# Substitutions in a minibinder against a thioesterase domain-containing protein

The target is a bacterial thioesterase domain-containing protein.

Target sequence: MTTTFDVAALPFAALMGVEVTHAAPDRVEGRMVVRPDLCTAGGILHGGAAMALADSLGAVGAFLGTPAGMRTTTLESKTNFIGGARAGTTVSAVATPLHAGRRSSVWTTRIEGEGGRLVAVVTQTQMTVEA

Starting binder sequence: SEALRRARREIRRALRELERLAARVPSRDADIRDMKTIIKVIRRLFDEGRPENFYEMMMWVNALKFLAEKEGNPGILRVAQEAGRALRAAMKAQ

The two are predicted to dock like this:
């Protein structure tokens, strides 16, 4: 399935340089260049930037499964930070649903750096709400 | 602004074409999300006239592109892409 998701719809994701490379209700893929301004003082991808990348992809997936005219909102998000990603590299991320119901969905996102090394694992809950 | 007014005219044109094309799409009675319903949501958001609606409209344009591609409707896909470009211009102009 070819991606059709324009990240301009998500102002913070666009600011971060998130690119959505595949978007479907059962799988969202994205990438982000680790710019120096997304890093800690030590030149490693900031934990907050990793969280924002995952939040963006989980929100896209939840939205694509949401009934027309309704919205989603993040209820909870938890991140396990596993490894670093150096400035100048690119991280890739894949979000997949663990649960997809009428009122809520739960997403897990794996963020990987160069060579497929695990950078972070995020689990988040999205709630379906009236628009 | 002139750029915003032009972008709004382009969005309106794309919406009219989407609505015309949607008339040819078969209805799906059990589907909680379909192209016809998405286009109605985009129209409602546009008619409300609030600039902050452009972001939400873009989200629904993204959903429309996904469904148009999945269901093999290249006409709706193309016009949805045009609407997306006009929405980008509107967001930049505001």
């Amino acid at each position: 399935m070819t991606t059709t998701f324009d990240v301009a719809a998500l102002p913070f994701a666009a600011l971060m340089g998130v690119e959505v490379t595949h978007a479907a209700p059962d799988r969202v893929e994205g990438r982000m260049v680790v710019r120096p301004d997304l890093c800690t003082a030590g030149g490693i991808l900031h934990g907050g930037a990793a969280m924002a990348l995952a939040d963006s992809l989980g929100a896209v997936g939840a939205f694509l499964g949401t009934p027309a005219g309704m919205r989603t909102t993040t209820l909870e998000s938890k991140t396990n930070f596993i490894g670093g990603a150096r400035a100048g590299t690119t991280v890739s991320a894949v979000a997949t649903p663990l649960h997809a119901g009428r009122r809520s969905s739960v997403w897990t996102t794996r963020i990987e750096g160069e060579g497929g090394r695990l950078v972070a694992v995020v689990t988040q809950t999205q709630m379906t709400v009236e628009a | 602004s002139e750029a915003l007014r032009r972008a709004r005219r382009e969005i309106r044109r794309a919406l009219r074409e989407l609505e015309r094309l949607a008339a040819r799409v078969p209805s799906r009675d059990a589907d909680i999300r379909d192209m016809k319903t998405i286009i109605k949501v985009i129209r409602r958001l546009f008619d409300e006239g609030r600039p902050e609606n452009f972001y939400e409209m873009m989200m629904w344009v993204n959903a429309l592109k996904f469904l148009a591609e999945k269901e093999g409707n290249p006409g709706i896909l193309r016009v949805a892409q045009e609407a997306g470009r006009a929405l980008r211009a509107a967001m930049k102009a505001q």

All structures and binding effects described here are computed predictions, not measurements.

## Binder helix 3 and the target's N-terminal loop

The first variant carries N62S. In helix 3 of the binder, N62 rests against target F5 and D6 and hydrogen bonds to the D6 backbone. If you make this substitution, predicted binding goes down, so the starting design is retained. The shorter serine still meets F5 but here loses its hold on D6, which probably explains the decline.

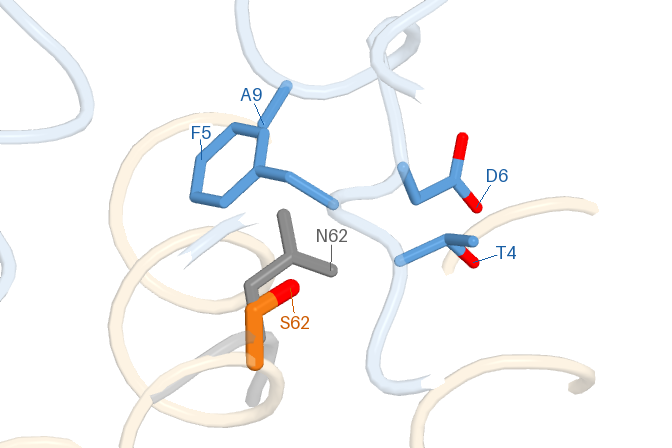
N62S beside target T4, F5, D6 and A9, with the old side chain in gray, the new one in orange and target residues in blue. Here and below, any dashes link polar atoms that lie close in one sampled model; some don't hold up in repeat predictions, and the text doesn't count them.

The next variant combines M59F, N62L and A63L. Binder M59 nestles among target F5, A9, L10 and F63, N62 holds target F5 and D6, and A63 grazes target F63 and L64. One would expect this variant to bind far more weakly than the starting design. It has no reliable modelled position on the target. The added bulk may crowd the interface, but no single substitution can be blamed.

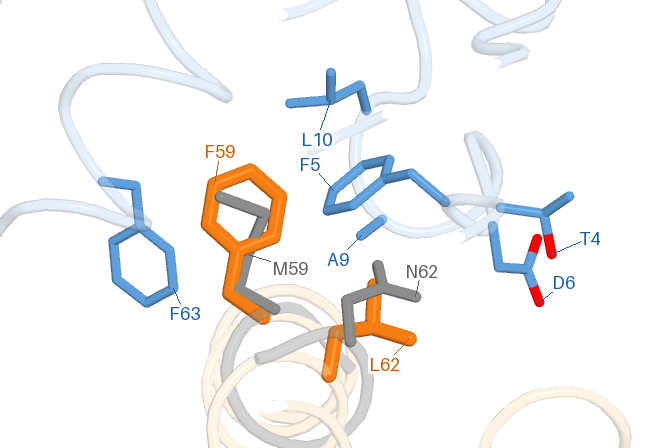
M59F and N62L with target F5, D6, A9, L10 and F63.

K65L replaces a helix 3 lysine that only brushes target T4 and D6. Its predicted effect on binding is roughly neutral, and it is not kept. The leucine makes no lasting contact, suggesting that this position contributes little with either side chain.

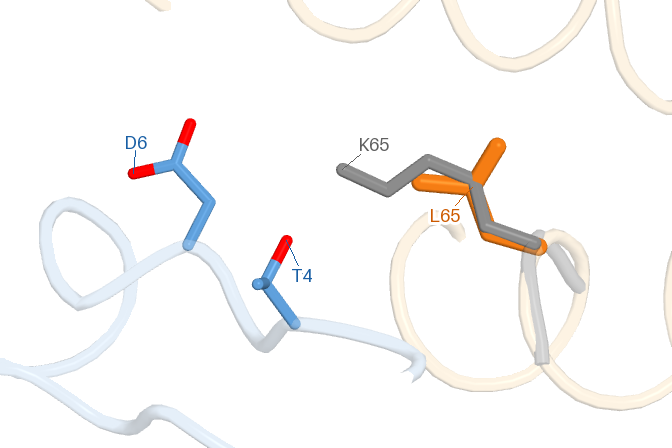
K65L near target T4 and D6.

## The target's loops and adjoining helices

D34K reverses the charge of a helix 2 residue that has no stable contact with the target. If you make this substitution, predicted binding rises sharply, and the variant becomes the best design so far. K34 hydrogen bonds to the backbone of target L64 and T66, where a helix gives way to a loop. Such helix ends often expose carbonyl oxygens, which would suit a long, positive hydrogen bond donor much better than a short carboxylate.

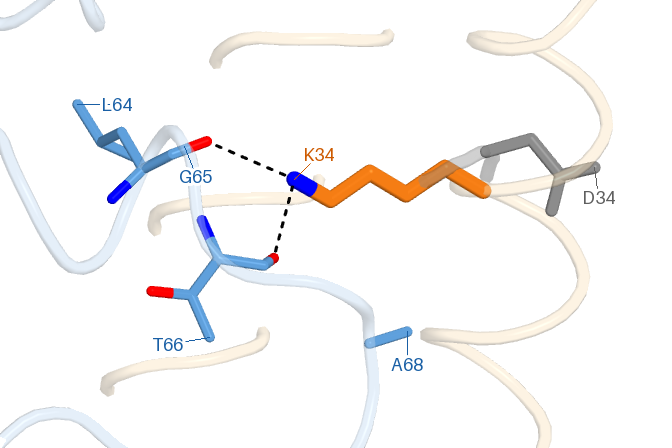
D34K with target L64, G65, T66 and A68.

With K34 in place, R88F removes a helix 4 arginine that forms a salt bridge with target D6. One would expect this variant to bind about as tightly as the best design so far, and arginine stays. The phenylalanine lies against target A8, so nonpolar contact may offset whatever the salt bridge supplies.

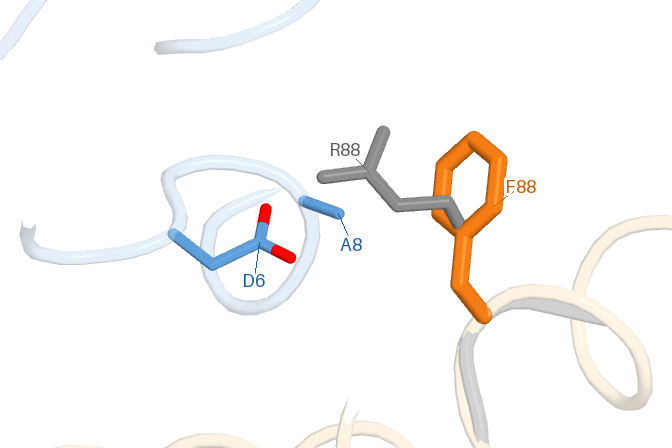
R88F beside target D6 and A8.

W60I, N62M and M91I are made together. Binder W60 lies across target F63, A68 and G69, N62 engages target F5 and D6, and M91, in helix 4, skims target A8. The predicted effect is strongly detrimental. I60 hardly reaches F63, M62 retains only F5, and I91 remains marginal. Binder M58 gains contact with A8, but K34 loses its bond to target L64, and V41 parts from G69. Removing the broad tryptophan ring is a plausible cause, although this variant does not isolate it.

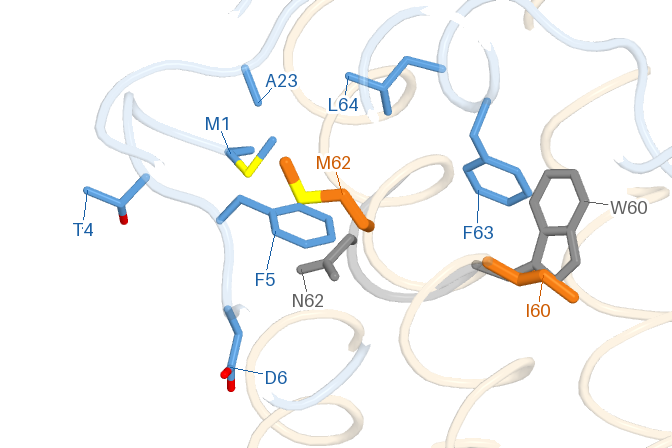
N62M and W60I with target F5, D6, F63 and L64.

T37D changes a helix 2 threonine that sits against target A68. If you make this substitution, predicted binding goes up, and D37 joins K34 in the best design so far. The aspartate touches A68 only lightly, so the contacts do not explain the gain.

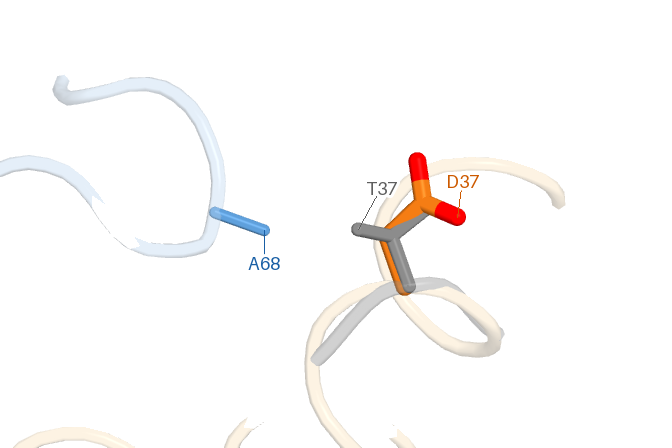
T37D next to target A68.

E69Q neutralizes a helix 3 glutamate that leans on target T2 and hydrogen bonds to T2 and T3, including the T3 backbone. One would expect binding about as tight as that of the best design so far, which keeps E69. Q69 instead meets target M1 and bonds to the T2 backbone, while binder K65 loses contact with T3. The target's terminus may be flexible enough to accommodate either polar group.

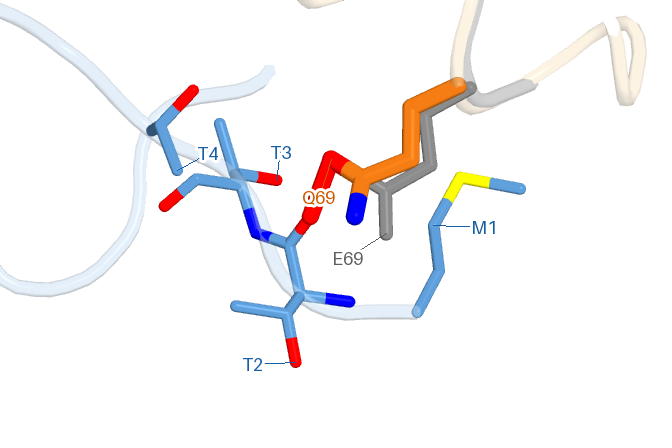
E69Q with target M1, T2, T3 and T4.

W60I is now made alone, replacing the helix 3 ring that covers target F63, A68 and G69. Its computed effect on binding is severely detrimental. Isoleucine keeps only a glancing contact with F63. Binder V41 also loses A68 and G69, although I38 picks up A68. A compact, branched side chain apparently cannot span this surface, and the tryptophan may also help seat the target loop against helix 2.

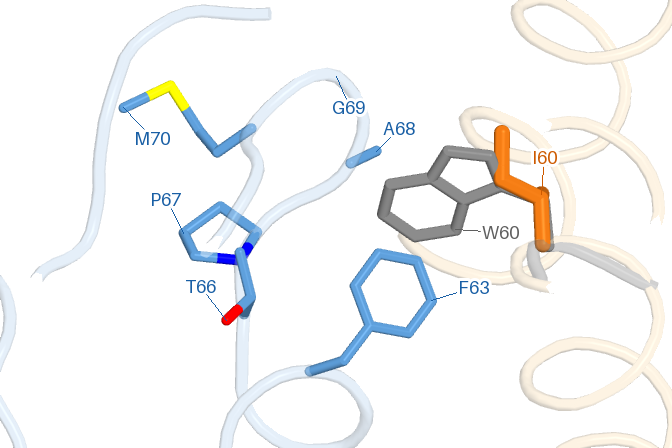
W60I beside target F63 and the stretch from T66 to M70.

## The target surface around D6 and A8

Y55F, M58V and R88E come as a set. In helix 3, Y55 contacts target A9 and P11, and M58 contacts target D6 and A9, while binder R88 pairs with D6 and touches target A8. If you make these substitutions, predicted binding falls steeply. F55 and V58 keep the same partners, but E88 puts a negative charge near D6. Repulsion is the likeliest explanation, though the other substitutions may contribute.

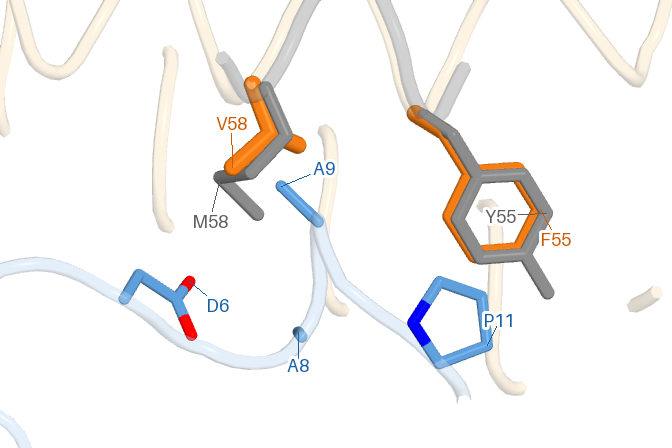
Y55F and M58V with target D6, A8, A9 and P11.

Another variant joins K34R, F66Y and R88G. Binder K34 bonds to the backbone of target L64 and T66, F66 in helix 3 rests on target A24 and P25, and R88 engages target D6 and A8. One would expect weaker binding than with the best design so far. R34 and Y66 preserve their predecessors' contacts, whereas G88 has no persistent partner. Glycine removes the side chain and may loosen helix 4, but its share of the loss is uncertain.

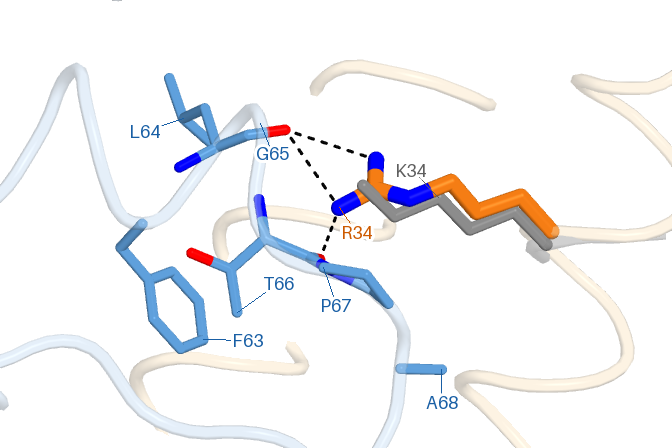
K34R alongside target residues F63 to A68.

Y55W enlarges the binder ring that lies against target A9 and P11. The predicted effect is essentially neutral, and tyrosine stays. Tryptophan touches the same residues, which suggests that the smaller ring already covers the available nonpolar surface.

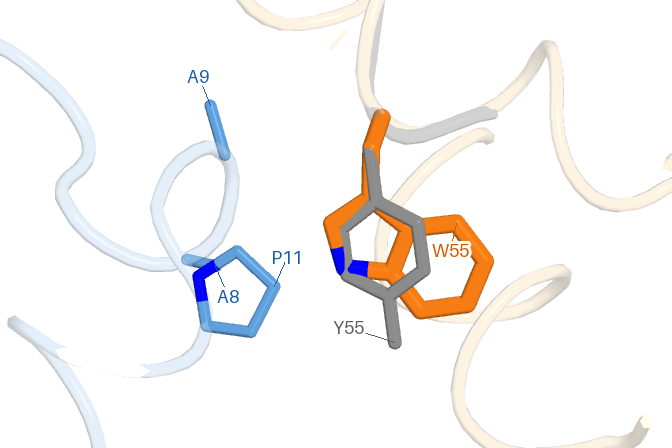
Y55W near target A8, A9 and P11.

R88W replaces the binder arginine that pairs with target D6 and leans on A8. If you make this substitution, modelled binding goes down. Tryptophan keeps the A8 contact without the salt bridge. Because phenylalanine gives up that bridge at no evident cost, the larger ring may simply fit less comfortably.

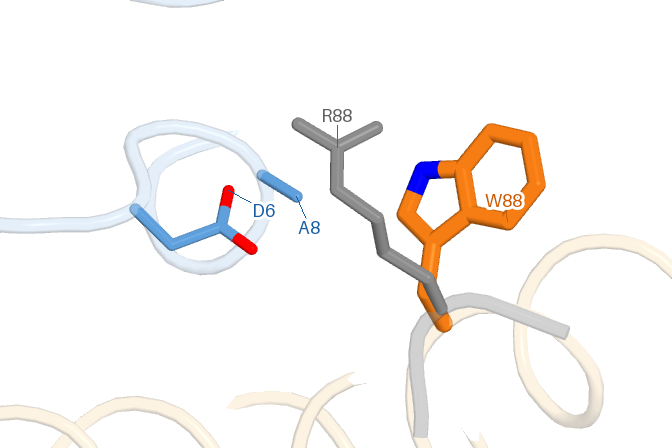
R88W with target D6 and A8.

## Along binder helix 3 and its neighbors

M58L, N62S and F66I alter successive turns of helix 3. M58 touches target D6 and A9, N62 holds target F5 and D6, and F66 lies on target A24 and P25. One would expect this variant to bind more tightly than the best design so far, and all three substitutions are carried forward.

L58 adds target A8 to its contacts, and I66 shifts to target T4, A23 and L64. S62 touches F5 and, unlike in the single N62S variant, keeps the hydrogen bond to the D6 backbone. The new aliphatic neighbors may let the helix settle within serine's shorter reach, but the gain can be assigned only to the set.

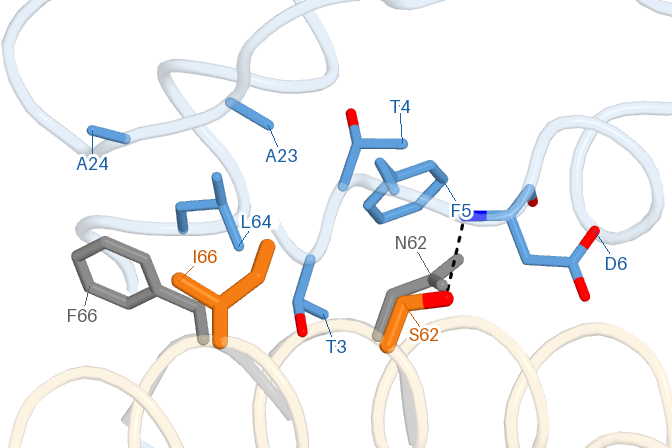
F66I and N62S with target T4, F5, D6, A23, A24 and L64.

On this background, R88V shortens the binder side chain that contacts target D6 and A8. Its predicted effect is close to neutral, and it is not adopted. Valine only grazes those residues, and binder I66 loses target T4. The salt bridge again appears dispensable.

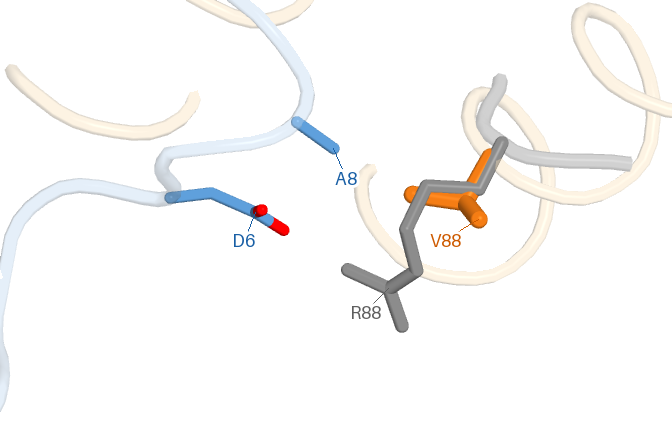
R88V near target D6 and A8.

E56Q removes the charge from a helix 3 glutamate that forms a salt bridge with target R71. If you make this substitution, predicted binding stays about where it is, and E56 remains. Glutamine scarcely contacts R71. The ion pair may be worth little because water competes for both charges.

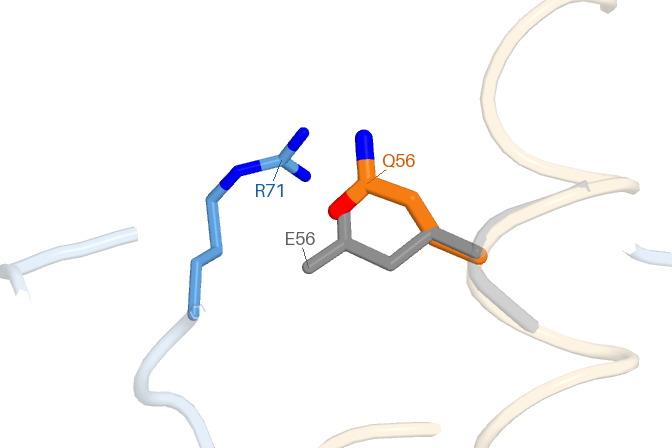
E56Q beside target R71.

E56L, S62N and M91K are then combined. Binder E56 pairs with target R71, S62 meets target F5 and the D6 backbone, and M91 rests on target A8. One would expect this variant to bind more weakly than the best design so far. L56 merely brushes target F63, N62 adds packing against D6, and K91 hydrogen bonds to the A8 backbone.

Elsewhere, binder R88 gains packing against D6 as L58 loses it, I66 leaves target T4, and E69 loses its bond to the target T3 backbone. These scattered changes suggest a less favorable seating of the target's N-terminal loop, without identifying which substitution is responsible.

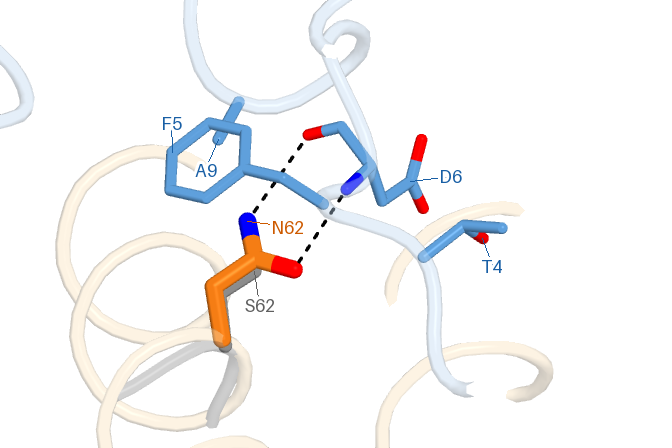
S62N with target T4, F5, D6 and A9.

K34S, D37F and E69S each replace a charged binder residue. K34 bonds to the backbone of target L64 and T66, D37 skims target A68, and E69 contacts target T3, bonding to its side chain and backbone. The predicted effect is strongly detrimental. S34 has no stable contact, F37 lies against A68, and S69 touches T3 without hydrogen bonding. Binder V41 loses target A68 and G69, and W60 also loses G69. The serines are probably too short to preserve the bonds, and phenylalanine may displace the loop, but these effects cannot be separated.

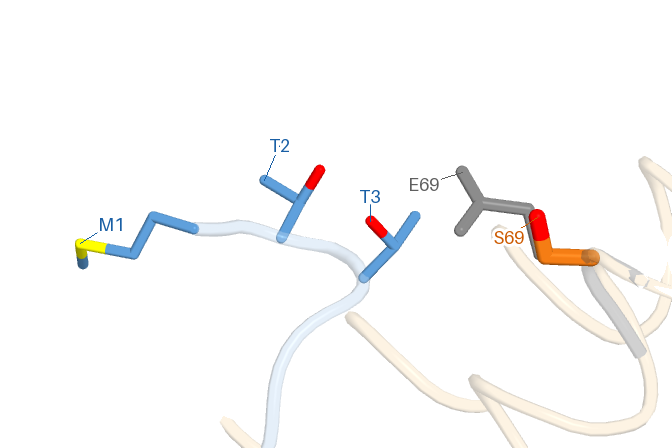
E69S near target M1, T2 and T3.

W60I is made again, now with L58, S62 and I66 present and the tryptophan still spanning target F63, A68 and G69. If you make the substitution here, predicted binding drops sharply. I60 barely reaches F63, and binder I66 loses target T4. The remodelled helix evidently cannot compensate for the missing ring.

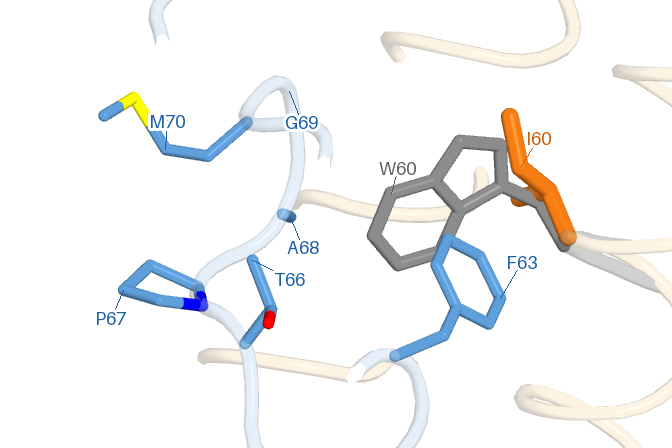
W60I with target F63, P67, A68 and G69.

## The interface as a whole

The best design overall carries D34K, T37D, M58L, N62S and F66I. It is predicted to bind far more tightly than the starting design, and its interface is modelled with confidence.

Final binder sequence: SEALRRARREIRRALRELERLAARVPSRDADIRKMKDIIKVIRRLFDEGRPENFYEMLMWVSALKILAEKEGNPGILRVAQEAGRALRAAMKAQ

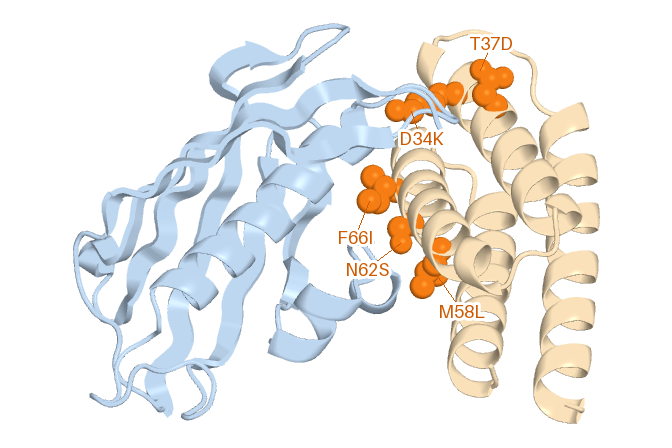
The final complex, with the target in pale blue, the binder in pale orange and side chains that differ from the start as orange spheres.

The predictions most clearly favor two binder features: tryptophan at position 60, covering target F63, A68 and G69, and a long, positive donor at 34, reaching the backbone of target L64 and T66. Lysine is the best-supported donor, since arginine makes the same bonds but appears only in a combination predicted to bind more weakly. Aspartate is favored over threonine at 37, for reasons the contacts leave open.

Along binder helix 3, the predictions favor L58, S62 and I66 together, with aliphatic side chains flanking a small donor to the target D6 backbone. Serine introduced alone is unfavorable. The preferred design also keeps M59 against target F5 and F63, an aromatic ring at 55 against target A9 and P11, and a long polar residue at 69 for the target's N-terminus. The salt bridges from binder positions 56 and 88 can each be given up with little predicted change.

The clearest things to avoid are shrinking binder W60 to isoleucine and, less severely, placing tryptophan at 88. With less certainty, because the evidence comes from combinations, the predictions also disfavor a negative charge or glycine at 88, short side chains at 34 and 69, and added nonpolar bulk across 59, 62 and 63.